Scientist: The target is a bacterial restriction endonuclease: MKGQLKFSPIEMNNQFSSLLRDRDWNESRVSYWVTRSEKLIRSTIPLSPDAQKKEIEAAGEEPIFSYNQTDFVKDRVAIEVQFGKYAFVAYDLFVKHLAFYVRDQIDVGIEILPMKSLQAEMSSGPGYYEGELYNVIRNGRGVPAVPLVMIGIAP

The starting binder is: MRFRVYLDDAPDPDSRGLEFDYRDGELIIYNPGEDEPLEVLTPEDIRGHAFLAVTFDANGRAHVERLDN

Folding the sequences together gives this model.
């Protein structure tokens, strides 16, 4: 039975969340300002949020507030364990881990997800390791531009 | 920093888990509570992306295979 996950993804995520939070893994947020001007976005990405806002306003554009949030960051490591119904591995990799890395909040993103053999025993169709590995490799070497460890869990 | 992730609902002697130590840019992976590394990922391995497959034997011990080292 240990190789079969018969629990709901919600219950598994609650247990995982509780264990990590008890060990001082914290929810974290990076904030930034966006605009419709591609050129202005490119020039402001490396700036602090306050500097982004000021430069966008100085250019006569409207700054729009945005943020990315992740649940488990500690000592420059971000962890995502993806047993959810609609696993968002691409969002984790290309948006969340990258946003925190670019803002110098983490050194490495860790993504843990079920291999197909384990995913087949879950109550919904979450993303599975082999499929997301294919997606990452298909995007090319060095993409996403974040130091990354992907771990597939088999039964 | 050394930390554990358990992949079953309760940690016990036959729970599936991994232990990590992130220090000096390296990520070292162990079976929980053990000193012998299953895998050592260098900063270059991590920057180039590390892809690992983990299986558990009947005793709940992890075995790690690295893709395309």
């Amino acid at each position: 039975m240990k190789g079969q996950l018969k629990f709901s993804p919600i219950e598994m995520n609650n247990q995982f969340s509780s264990l990590l939070r008890d060990r001082d893994w914290n929810e974290s947020r990076v904030s930034y300002w966006v605009t419709r001007s591609e050129k202005l976005i490119r020039s402001t990405i490396p700036l602090s949020p306050d500097a982004q806002k000021k430069e966008i306003e100085a250019a006569g554009e409207e700054p729009i507030f945005s943020y990315n949030q992740t649940d488990f960051v500690k000592d420059r490591v971000a962890i995502e364990v993806q047993f959810g119904k609609y696993a968002f591995v691409a969002y984790d990799l290309f948006v969340k881990h990258l946003a925190f890395y670019v803002r110098d909040q983490i050194d490495v993103g860790i993504e843990i997800l079920p291999m197909k053999s384990l995913q087949a025993e879950m109550s919904s169709g979450p993303g599975y390791y082999e499929g997301e590995l294919y997606n990452v490799i298909r995007n090319g070497r060095g993409v996403p531009a974040v130091p990354l460890v992907m771990i597939g869990i088999a039964p | 920093m050394r930390f554990r992730v358990y992949l079953d609902d309760a940690p016990d002697p036959d729970s599936r888990g991994l232990e990590f130590d992130y220090r000096d840019g390296e990520l070292i992976i162990y079976n929980p509570g053990e000193d012998e590394p299953l895998e050592v990922l260098t900063p270059e391995d991590i920057r180039g992306h590390a892809f690992l497959a983990v299986t558990f034997d009947a005793n709940g011990r992890a075995h790690v295979e690295r893709l395309d080292n």

All structures and binding effects here are computed estimates, with no experiment behind them. What happens in the first trial, H49E?

Colleague: Computed binding goes down. The binder's H49 lies against target G142, V143, P144 and L148 and hydrogen-bonds to the backbone of P144 and V146. Glutamate only grazes this region and loses both bonds, probably because it cannot donate hydrogen bonds as histidine can.

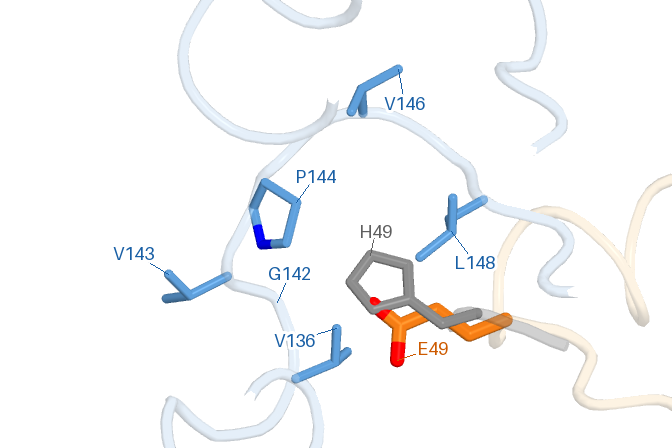
H49E near target P144, V146 and L148, with the old side chain gray, the new one orange and target residues blue. Dashes in these pictures mark polar contacts in a single prediction; the discussion ignores those that don't recur across predictions.

Scientist: What about G17A, in the binder's second strand?

Colleague: Computed binding goes up, making this the incumbent. Neither residue has a lasting target contact, but binder D9 now reaches target S8, E11 and M12. Alanine may act indirectly by steadying the strand.

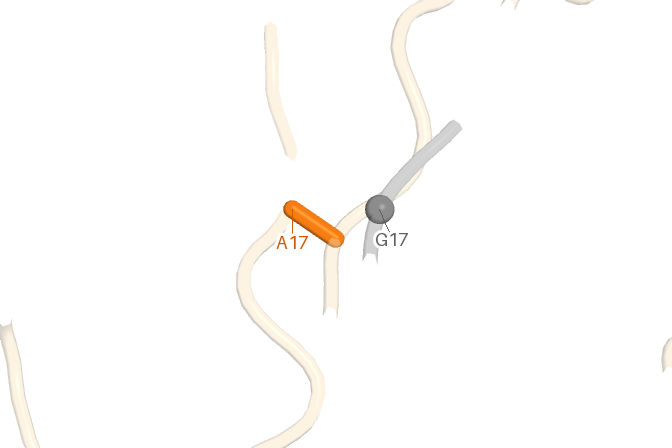
G17A, with no target residue near enough to draw.

Scientist: And Y6F/D9N on top of that?

Colleague: Computed binding rises, and both swaps are kept. Binder F6 retains tyrosine's contact with target L19 and adds Q15. In the binder's loop, D9 sits near the like-charged target E11, whereas neutral N9 rests against target F7 and hydrogen-bonds to the backbone of K6 as well as S8. Better packing and less repulsion could both contribute.

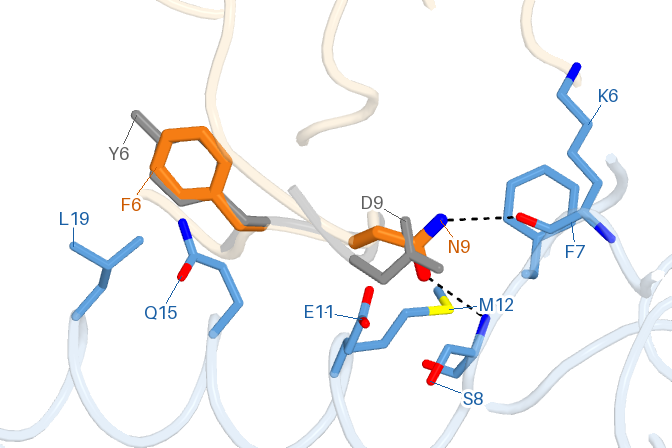
Y6F/D9N with target K6, F7, S8, E11, Q15 and L19.

Scientist: How does H49G fare?

Colleague: It lowers computed binding. Without a side chain, the binder position merely brushes target P144 and L148, and histidine's hydrogen bonds vanish. Binder I46 and F51 also lose some packing, so the ring may support its neighbors.

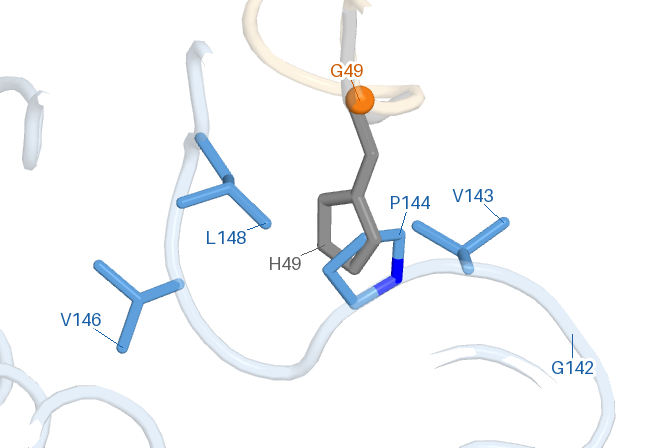
H49G beside target G142, V143, P144, V146 and L148.

Scientist: Suppose the swaps are H49G/A53R?

Colleague: Computed binding goes down relative to the incumbent. Glycine again gives up the hold on the target loop around P144. Arginine, in the binder's fifth strand, touches target M115 just as alanine does and fails to make up the loss.

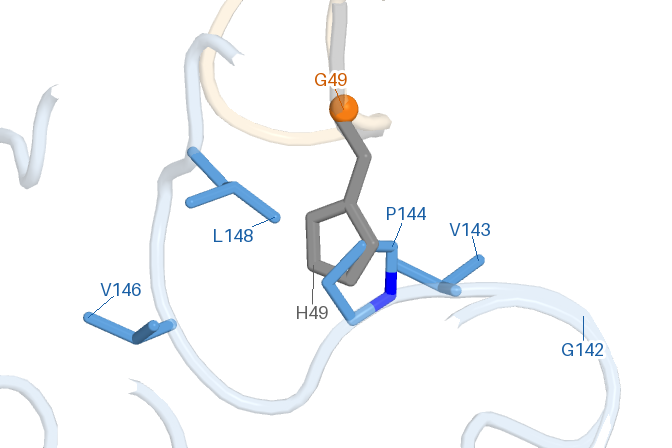
The H49G swap near target P144, V146 and L148.

Scientist: What does R16S do?

Colleague: Down goes computed binding. From a binder loop, R16 reaches target F7 and P155 and hydrogen-bonds to the backbone of A154. Serine seems too short to hold any of them, and binder N9 loses its hydrogen bonds to the target too.

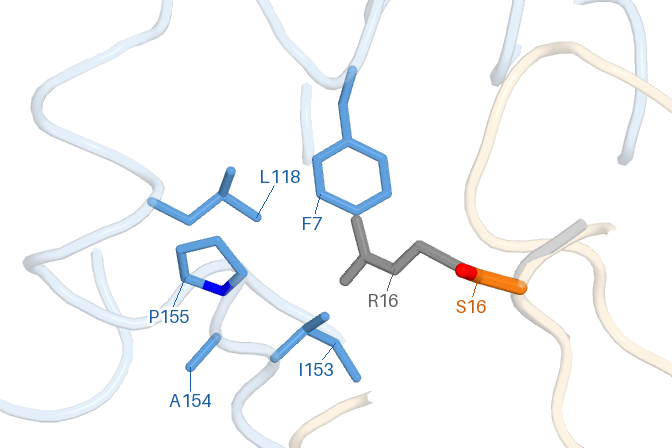
R16S with target F7, A154 and P155.

Scientist: And H49G/F51R?

Colleague: Computed binding falls. Histidine's loop contacts disappear as before. Binder F51, in the fifth strand, covers target L133, V136 and M150, while arginine loses V136 and gains a hydrogen bond to the L148 backbone. A charge may suit this greasy patch poorly, but H49G lowers computed binding even alone.

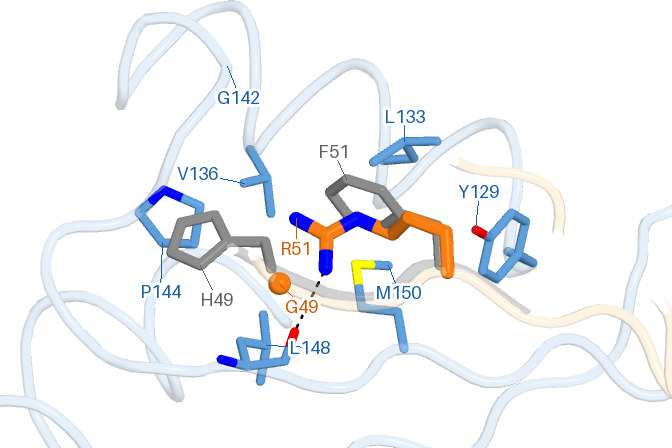
H49G/F51R with target L133, V136, P144, L148 and M150.

Scientist: How about R4P/A53R?

Colleague: Computed binding goes up, and this becomes the incumbent. In the binder's first strand, R4 only skims target L20, whereas proline nestles against L19 and R23 on the same helix. Binder V5 regains target F16, although binder F3 loses I79. R53 still just contacts target M115. Proline's compact ring is a plausible explanation, but neither swap is tested alone.

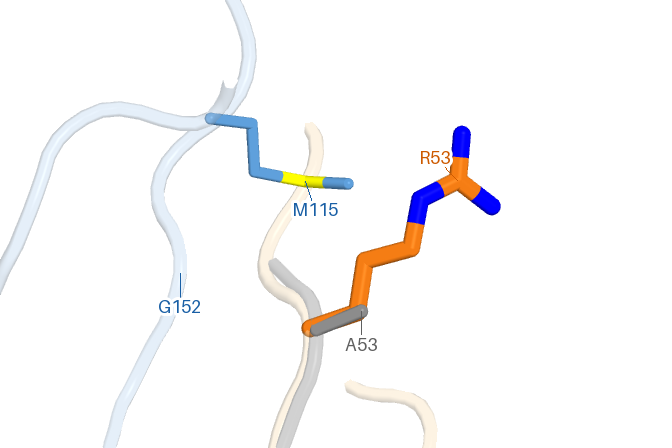
The A53R swap with target M115 and G152.

Scientist: What comes of P4F/L41Y?

Colleague: A drop in computed binding. Binder F4 makes only glancing contact with target L19 and L20, giving up proline's fit. In the fourth strand, L41 rests on target V149, but tyrosine finds no stable partner. Both sites may favor the smaller side chain.

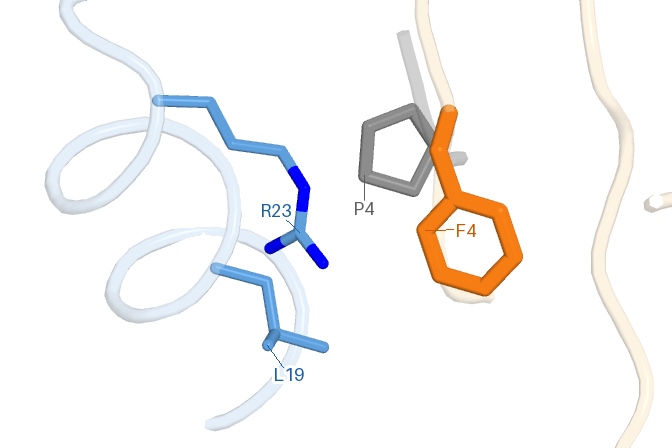
The P4F swap beside target L19 and R23.

Scientist: And F20A/R53K?

Colleague: Computed binding goes down sharply. Binder F20 extends from the second strand onto target I110, I112 and I151, and alanine reaches none of them. Lysine keeps arginine's contact with target M115, while binder M1 leaves its usual site. Uncovering the isoleucines is the likelier cause, though the swaps are not separated.

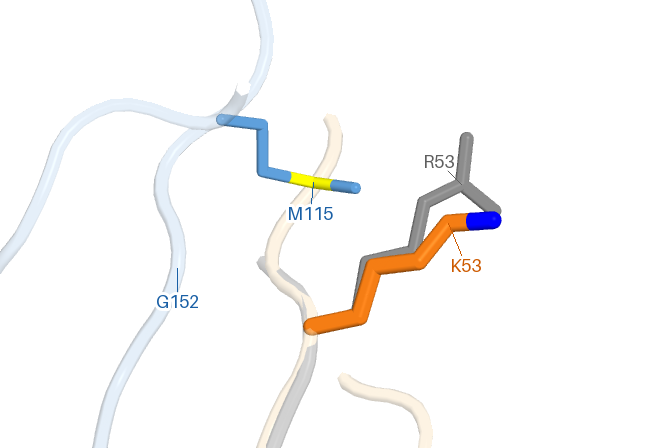
The R53K swap with target M115 and G152.

Scientist: What happens with D8T/R47I?

Colleague: Computed binding falls steeply. Binder loop position 8 only brushes target F7, M12 and Q15 with either residue, and position 47, in the binder's helix, touches target P147 either way. Binder M1 and N9 lose some contacts, but little here explains so large a drop.

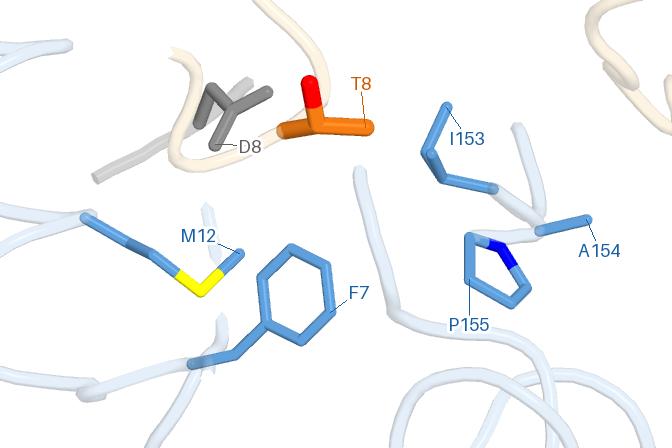
The D8T swap near target F7 and M12.

Scientist: What about H49F/L52N?

Colleague: There is a large fall in computed binding, and no reliable placement of the binder, so the new contacts are unknown. Phenylalanine lacks histidine's hydrogen-bonding nitrogens. Binder L52 lies against target I151 while its backbone pairs with M150 and G152, and polar asparagine, which tends to disfavor strands, might unsettle that pairing.

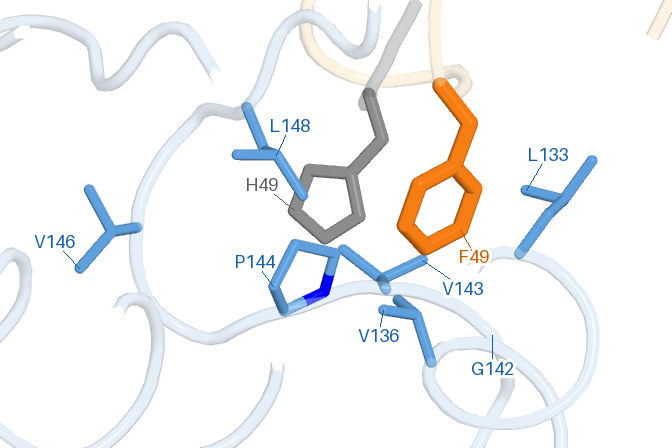
The H49F swap with target G142, V143, P144, V146 and L148.

Scientist: And F3M/F51L?

Colleague: Computed binding drops a long way. Methionine keeps the first strand's contact with target W25, but binder M1 loses W25, D75 and V77. Binder L51 holds target L133 and M150 without reaching V136. The flat aromatic rings may fill these sites better, though either swap could be responsible.

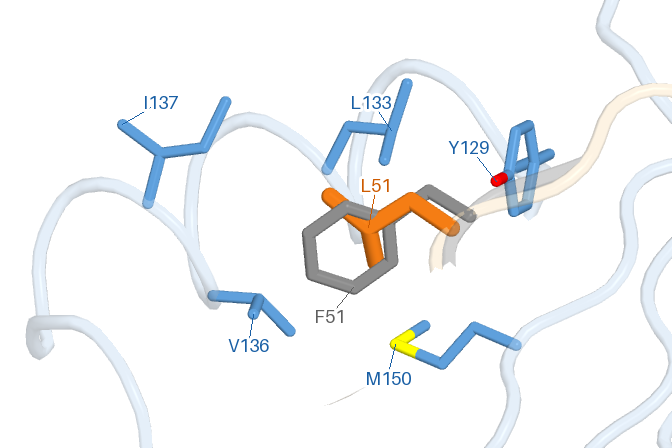
The F51L swap with target L133, V136 and M150.

Scientist: What does M1V do by itself?

Colleague: It sends computed binding down. At the start of the binder's first strand, methionine spans target W25, K74, D75 and V77. Valine holds none of them, which suggests that a long, flexible side chain matters here. Binder R16 also lets go of target F7 and P155.

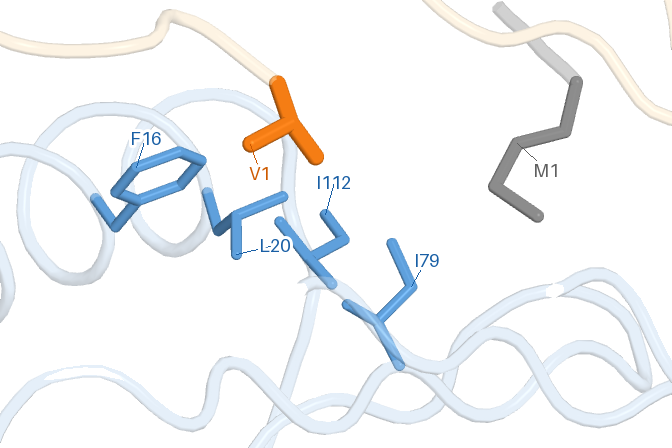
M1V with target F16, L20, I79 and I112, the old binder overlaid on the new pose.

Scientist: How does F3Y/V54L fare?

Colleague: Computed binding goes down a great deal. Binder Y3 keeps target W25, adds K74 and hydrogen-bonds to D75, but binder M1 loses those same three residues, as though displaced. In the fifth strand, L54 preserves valine's packing with target I151 and I153 and its backbone bonds to G152 and A154. The new hydrogen bond may thus come at methionine's expense.

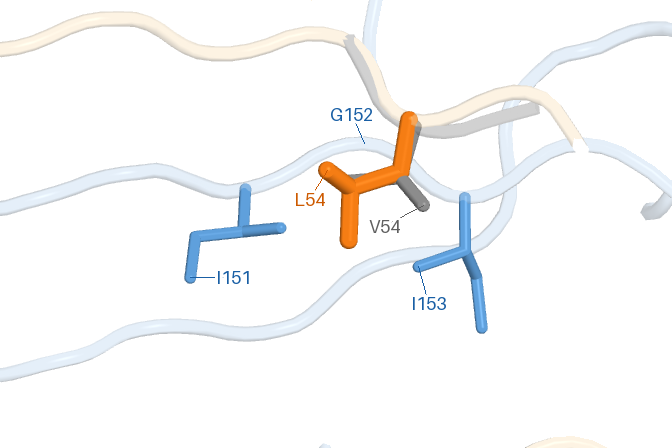
The V54L swap with target I151, G152 and I153.

Scientist: And F3D/V54F?

Colleague: Computed binding decreases sharply. Binder D3 hydrogen-bonds to target W25 and forms a salt bridge with K74, yet M1 is again dislodged. Binder F54 keeps the backbone pairing and target I151 but loses I153. The polar gains apparently cannot repay the lost packing, whichever swap costs more.

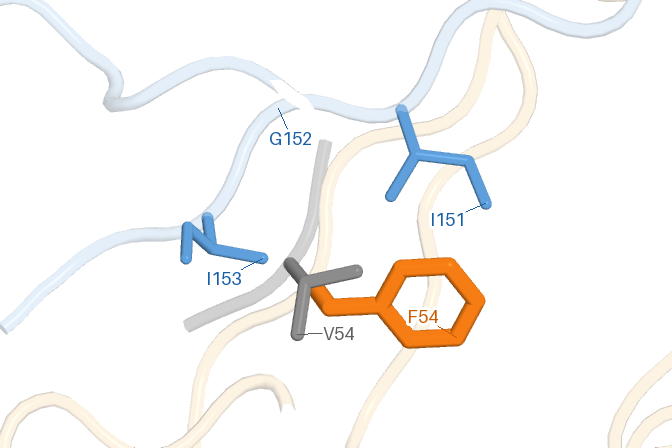
The V54F swap with target I151, G152 and I153.

Scientist: What about Y22E/F51L?

Colleague: Computed binding goes far down. Binder Y22, in the second strand, lies against target V77, D107 and V108. Glutamate loses V108 and puts a negative charge beside D107, while binder L51 trades target V136 for I137. Repulsion and poorer packing may both count.

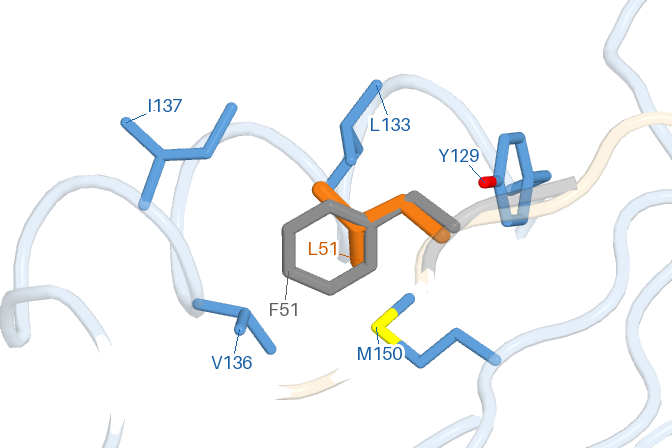
The F51L swap with target L133, V136, I137 and M150.

Scientist: Which design is best overall?

Colleague: The incumbent carrying R4P/Y6F/D9N/G17A/A53R, with a confidently modeled interface and computed binding far above the start: MRFPVFLDNAPDPDSRALEFDYRDGELIIYNPGEDEPLEVLTPEDIRGHAFLRVTFDANGRAHVERLDN

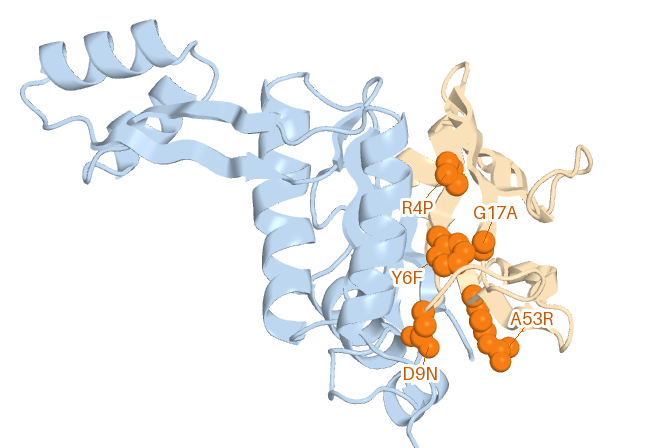
The final complex, target pale blue and binder pale orange, with side chains that differ from the start as orange spheres.

Scientist: So what does this target want from a binder?

Colleague: The predictions favor a binder strand, A50 to V54, that pairs its backbone with target L148 to A154, surrounded by well-fitted nonpolar side chains. On the binder, that means aromatic F20 over the target's isoleucines, F51 on L133, V136 and M150, and Y22 by V108, with aliphatic residues at 41, 52 and 54. Long M1, with F3 beside it, covers the target's W25 region. Compact P4 and aromatic F6 accompany gains along the target helix bearing L19, as does A17 away from the interface.

At the edges, the predictions favor binder side chains that can reach the target's loops: H49 for hydrogen bonds to P144 and V146, neutral N9 near S8, and long R16 by P155. They disfavor shortening binder positions 1, 16 or 49. With less certainty, since those swaps come in pairs, they also disfavor acids near target E11 or D107, removing the binder's phenylalanine rings, enlarging binder positions 41 or 54, and polar contacts that displace M1.